# Minibinder substitutions against a bacterial BolA/IbaG family protein

The target was a bacterial BolA/IbaG family iron-sulfur metabolism protein.

Target sequence: MTPEQVKLRIQEKLGPGTEAEIIDLTGTMDHYQAIIISPSFEGKMMMEQHRMVMGTLQAEIDSGEVHALTMRTFSPDQYKKYIGG

Starting binder sequence: SLQRANAYNNRLLDILEEVVKGGITREKLIEGFRIFAELRKEVKEIPESLPQAKADAKYVERQSRDIIEVLVKYYIAAVRASQ

All structures, and every gain, loss or neutral effect described here, were computed rather than measured.

## Trial 1: N10E and E17A

The variant with N10E and E17A, both in binder helix 1, was predicted to bind about as well as the starting design, which remained the running best. Binder E17 had formed a salt bridge with target R72, and alanine kept no stable contact. Meanwhile, binder position 10 went from grazing R72 to forming a salt bridge with it. The new carboxylate may have compensated for the lost one, though neither substitution was tested alone.

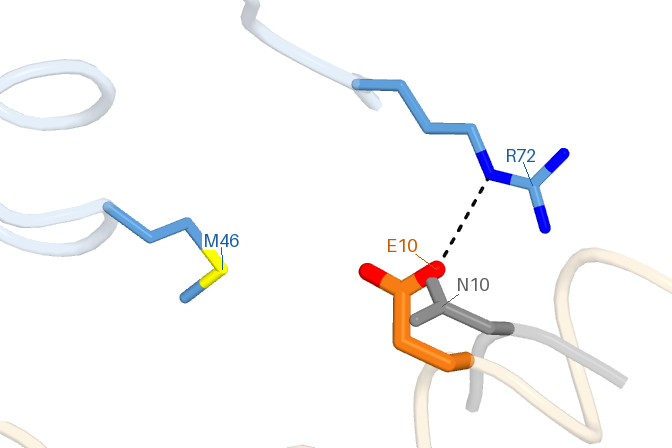
Binder N10E with target M46 and R72, showing the old side chain in gray, the new one in orange and target residues in blue. Each close-up shows one of several predicted models, with close polar atoms joined by dashes; some don't hold up in repeat predictions, and the text doesn't count them.

## Trial 2: R62K and K73I

With R62K and K73I in helix 3, the binder was predicted to gain a great deal of affinity, and this variant became the running best. Binder position 62 only brushed target H67 as either arginine or lysine. Binder K73 had scarcely reached target T26, whereas I73 packed against it, and binder E69 picked up a hydrogen bond to H67.

Isoleucine offers a compact nonpolar surface that suits the methyl group of threonine. That made K73I the likelier contributor, but the pair was never separated.

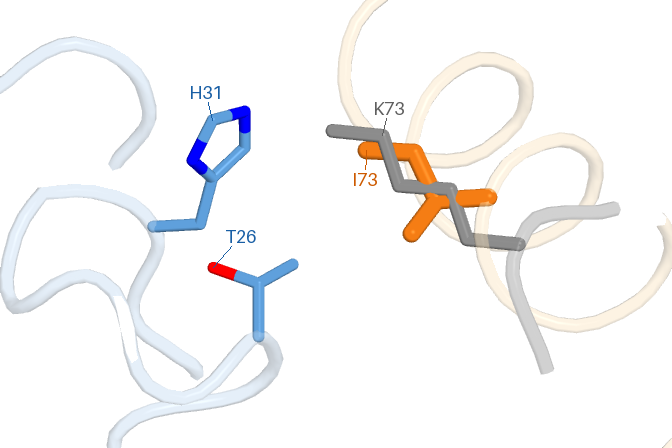
Binder K73I with target T26 and H31.

## Trial 3: L13G, D56F and D66M

The computed binding verdict on L13G in helix 1 with D56F and D66M in helix 3 was much worse, and the set was dropped. In the running best, binder L13 lay against target R72, and binder D66 against target A68. Binder D56 rested on target M47 and formed a salt bridge with target R51.

The variant could not be placed reliably on the target, so its contacts were unknown. Glycine removes a packing surface and tends to destabilize helices, while phenylalanine cannot form a salt bridge. Either could have mattered, as could the methionine.

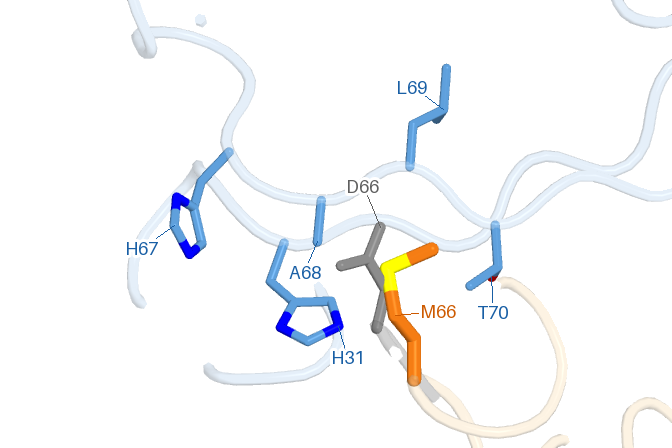
Binder D66M with target H31, H67, A68, L69 and T70.

## Trial 4: E17A and E69K

The E17A/E69K variant was expected to bind far less tightly than the running best. In binder helix 1, A17 gave up the salt bridge to target R72 and only grazed target Q33. In helix 3, K69 lost the hydrogen bond to target H67. Binder Q63 also lost its bond to the backbone of target L69, and new contacts, including a backbone hydrogen bond between binder N10 and R72, apparently did not compensate.

E17A had been tolerated alongside N10E, so the lack of a replacement carboxylate may have hurt here. The charge reversal at position 69 was another possible cause.

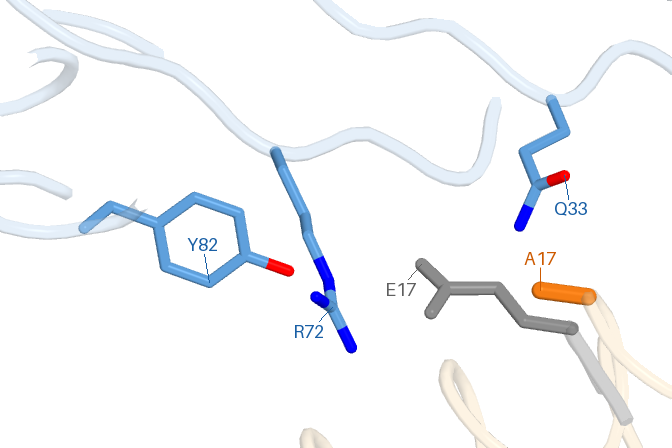
Binder E17A with target Q33, R72 and Y82.

## Trial 5: Y59F

Y59F, in binder helix 3, was predicted to lose affinity and was not kept. Phenylalanine still sat against target M47, H50 and M54, but lacked the hydroxyl that had hydrogen-bonded to H50. Binder V60 gained packing against M47, while binder Q63 lost its bond to the backbone of target L69. This isolated substitution suggested that the site favored a polar tip on the aromatic ring.

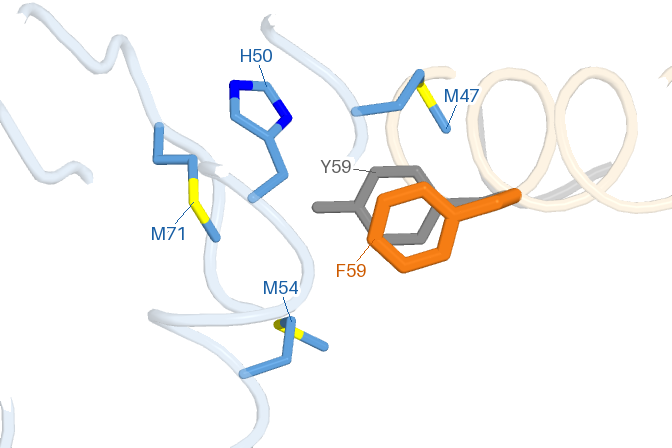
Binder Y59F with target M47, H50, M54 and M71.

## Trial 6: Y59D

For Y59D, the modelled verdict was a large drop in binding, and the running best stood. No dependable binding orientation emerged. Aspartate is short and charged, a poor substitute for a ring lying across target M47, H50 and M54. Since phenylalanine had cost less, the ring's packing probably mattered in addition to the hydroxyl.

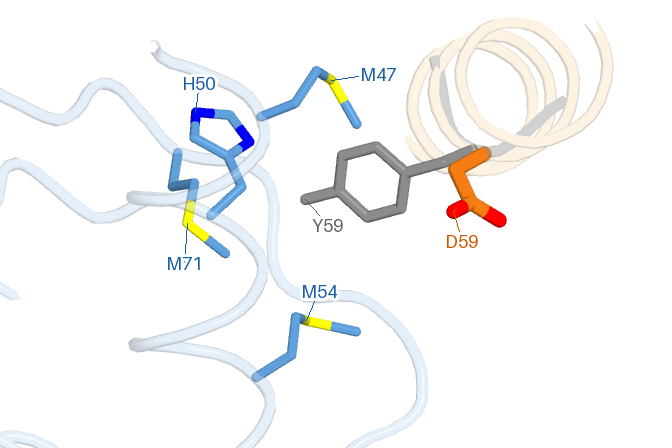
Binder Y59D, overlaid on the earlier design's pose, with target M47, H50, M54 and M71.

## Trial 7: N6Y and D56I

The N6Y/D56I variant was predicted to bind less tightly than the running best and was set aside. In binder helix 1, Y6 packed against target M46, which asparagine had only skimmed. In helix 3, I56 stayed against target M47 but lost the salt bridge to target R51. That loss plausibly outweighed any benefit from the added packing, although the tyrosine's own effect was unresolved.

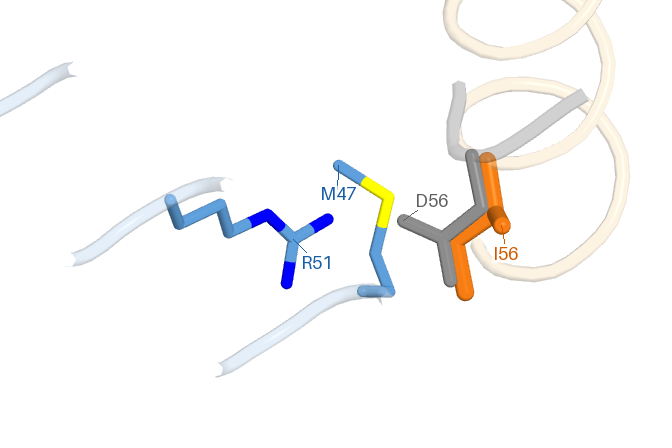
Binder D56I with target M47 and R51.

## Trial 8: L16Q, R26E and G32A

Together, L16Q, R26E and G32A gave a large predicted gain in affinity, and all were carried forward. In binder helix 1, Q16 preserved leucine's packing against target L25 and added hydrogen bonds to target Q33 and T70. Binder positions 26 and 32, in helix 2, made no lasting target contact before or after. Elsewhere, binder V70 gained packing against target H31, and binder E69 lost its bond to target H67.

Glutamine seemed to suit this mixed surface, with methylene groups for the leucine and an amide for its polar neighbors. The helix 2 substitutions may also have helped indirectly, since alanine favors a helix more than glycine does.

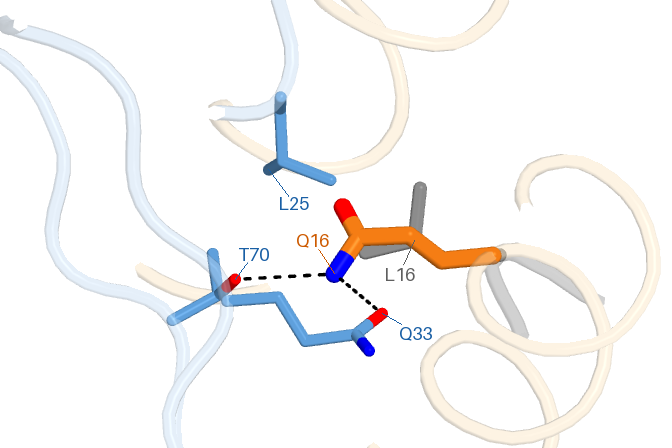
Binder L16Q with target L25, Q33 and T70.

## Trial 9: N10D, L13K and Q16R

The predicted verdict on N10D, L13K and Q16R, all in helix 1, was sharply worsened binding against the new running best. The variant's position on the target was too uncertain to assign contacts. Previously, binder N10 had brushed target R72, binder L13 had packed against it, and binder Q16 had bonded to target Q33 and T70.

Lysine at 13 would bring positive charge next to R72, and arginine at 16 might be too long to reproduce the amide's bonds. Neither effect could be separated from that of N10D.

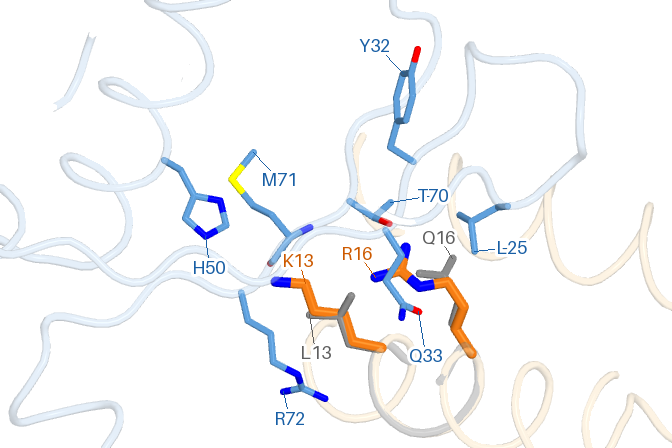
Binder Q16R and L13K, overlaid on the earlier design's pose, with target residues including L25, Q33, T70 and R72.

## Trial 10: Q16F and Y59F

The Q16F/Y59F variant was computed to lose a great deal of affinity and was discarded. It yielded no trustworthy model of the complex. The substitutions removed the groups that had hydrogen-bonded to target Q33 and T70 from helix 1, and to target H50 from helix 3. Y59F alone had cost less in an earlier background, which suggested that Q16F added to the damage.

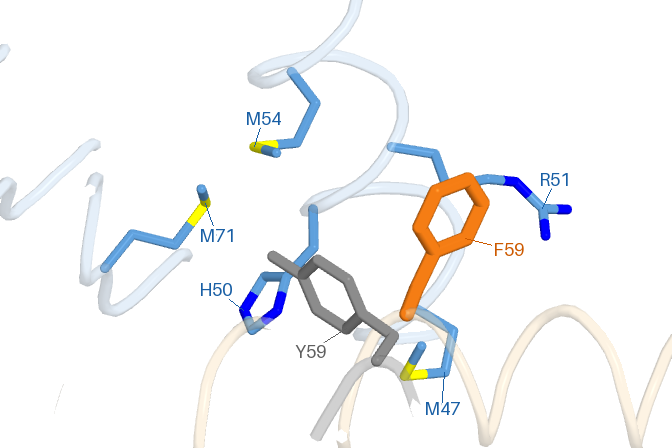
Binder Y59F with target M47, H50, R51, M54 and M71.

## Trial 11: Q63I

The Q63I variant was expected to bind less tightly than the running best, so glutamine stayed. From binder helix 3, Q63 had hydrogen-bonded to the backbone of target L69 and M71, both in a strand. Isoleucine made only glancing contact with target H50 and T70, and binder V70 lost its packing against target H31. Exposed strand backbone offers polar groups that an amide can satisfy and a hydrocarbon cannot, which probably explained the loss.

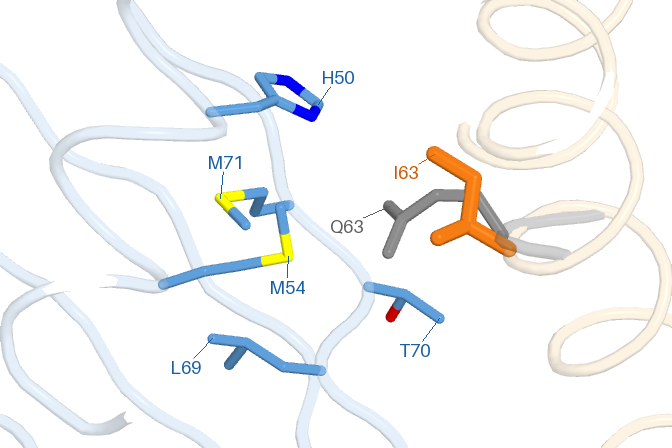
Binder Q63I with target H50, M54, L69, T70 and M71.

## Trial 12: D56A

For D56A in helix 3, the computed verdict was weaker binding, and aspartate was retained. Alanine still touched target M47 but could not pair with target R51. Binder Q63 also exchanged its bond to the backbone of target L69 for packing against target T70. Tested alone, this substitution supported the inference from trial 7 that the charge at position 56 mattered.

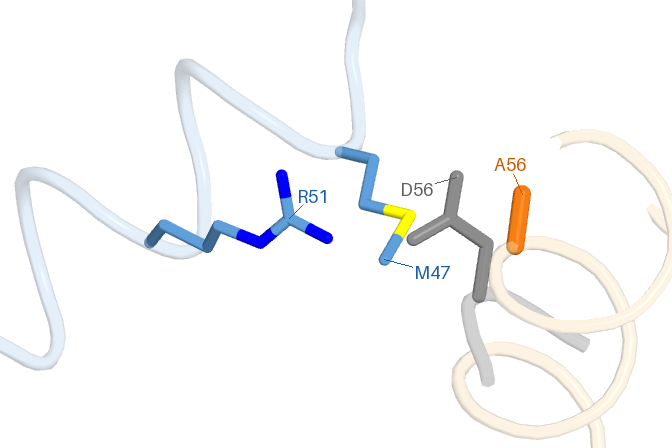
Binder D56A with target M47 and R51.

## Trial 13: L13D and Q16V

L13D with Q16V, both in helix 1, brought a steep predicted loss of affinity and went no further. The binding arrangement could not be modelled with confidence. Valine lacks the amide that had reached target Q33 and T70. Aspartate might look attractive beside target R72, but it sacrifices the nonpolar surface that leucine had laid against that residue. Both replacements are also poorer helix formers, so several explanations remained open.

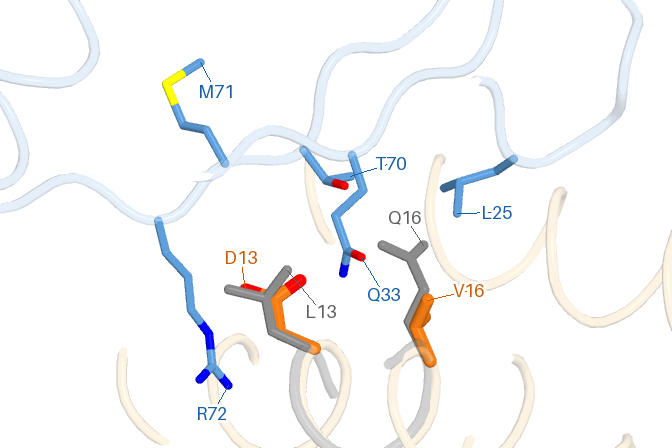
Binder L13D and Q16V with target L25, Q33, T70, M71 and R72.

## Trial 14: N6I

The N6I variant was predicted to bind more tightly than the running best and took its place. Near the start of binder helix 1, both asparagine and isoleucine packed against target M46. Binder Q63 lost its bond to the backbone of target M71, so the contacts alone did not explain the gain. A nonpolar side chain may simply have matched methionine better, because burying an amide carries a desolvation cost.

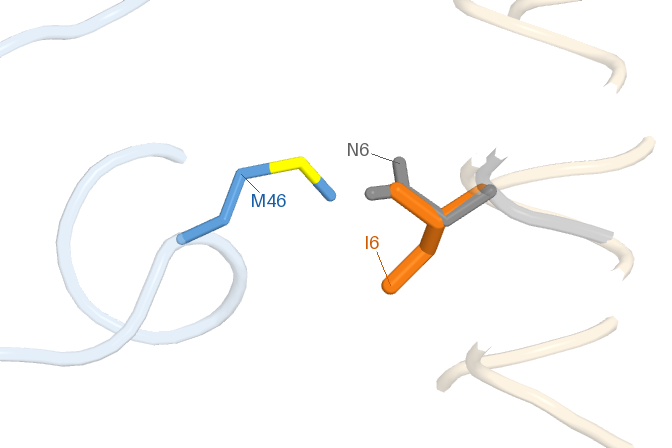
Binder N6I with target M46.

## Trial 15: L13Y

L13Y in helix 1 was modelled to lose affinity, and leucine stayed. Binder L13 had rested against target T70 and R72. Tyrosine instead packed against target Q33, M71 and R72 and hydrogen-bonded to the backbone of target A34. Binder N10 gained a backbone hydrogen bond with R72, and binder Q63 regained its bond to the M71 backbone.

These added contacts did not account for the decline. Possibly the larger ring fitted less comfortably, or the lost packing against T70 was worth more.

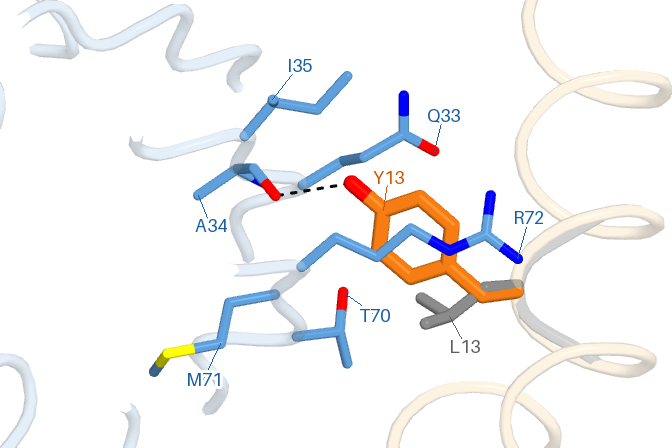
Binder L13Y with target Q33, A34, I35, T70, M71 and R72.

## Trial 16: N10D, Y59F and Y74R

The predicted verdict on N10D, Y59F and Y74R was worsened binding, leaving the running best unchanged. In binder helix 1, D10 gained a salt bridge and a backbone hydrogen bond with target R72. In helix 3, F59 lost the hydrogen bond to target H50 and traded packing against target M54 for R51. Binder R74 kept tyrosine's bond to the backbone of target L25 but no longer packed against that residue.

Among other shifts, binder L13 lost contact with target T70, and binder Q63 lost its bond to target L69. Y59F was a plausible contributor given trial 5, but the individual costs were unknown.

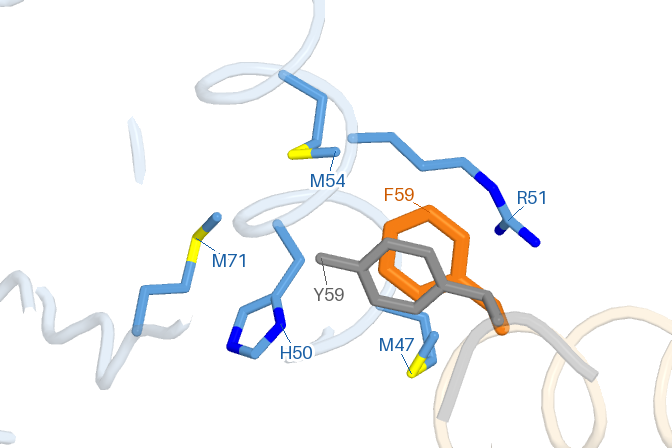
Binder Y59F with target M47, H50, R51, M54 and M71.

## Trial 17: D56V

The D56V variant was expected to bind less tightly than the running best and was not adopted. Like alanine and isoleucine at this helix 3 position, valine kept contact with target M47 and lost the salt bridge to target R51. Binder I6 also came away from target M46, and binder Q63 switched its backbone partner from target L69 to M71. The missing carboxylate was the simplest explanation common to these variants.

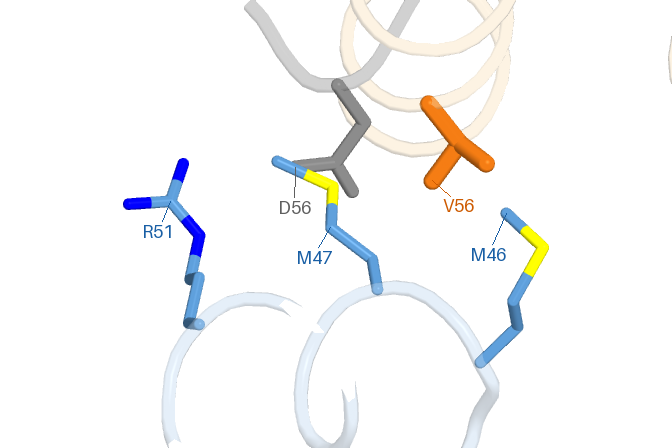
Binder D56V with target M46, M47 and R51.

## The overall best design

The best design came from trial 14 and carried N6I, L16Q, R26E, G32A, R62K and K73I. It was predicted to bind far better than the starting design, with a confidently modelled interface.

Final binder sequence: SLQRAIAYNNRLLDIQEEVVKGGITEEKLIEAFRIFAELRKEVKEIPESLPQAKADAKYVEKQSRDIIEVLVIYYIAAVRASQ

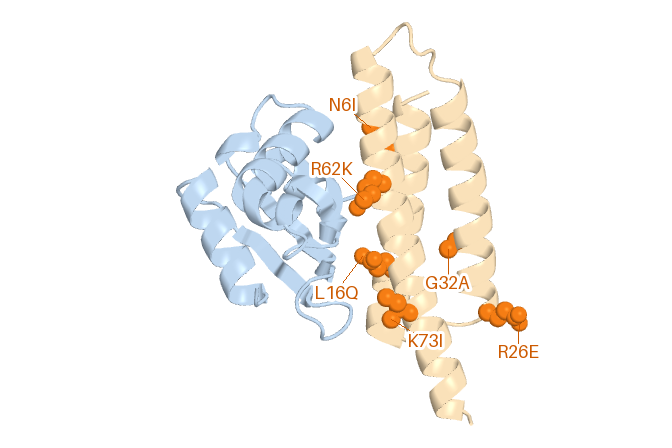
The whole final complex, with the target in pale blue, the binder in pale orange and side chains that differ from the start as orange spheres.

## What the predictions favored for this target

On binder helix 1, the predictions favored medium-sized nonpolar side chains at I6, against target M46, and L13, against target T70 and R72. Binder Q16 combined packing against target L25 with hydrogen bonds to target Q33 and T70, although its benefit was never isolated. The acidic binder residues D14 and E17 paired with R72.

On helix 3, the clearest preferences were a carboxylate at 56 for target R51, tyrosine at 59 for target M47, H50 and M54, and an amide at 63 for the target's strand backbone. Binder D66 and I67 covered target A68 and T70, while binder V70, I73 and Y74 supplied packing around target L25, T26 and H31.

The predictions disfavored nonpolar replacements at binder positions 56 and 63, removal of the hydroxyl or ring at 59, and tyrosine at 13. Glycine or a charge at 13, replacement of Q16, and E17A with E69K all accompanied large predicted losses, though only in combined substitutions.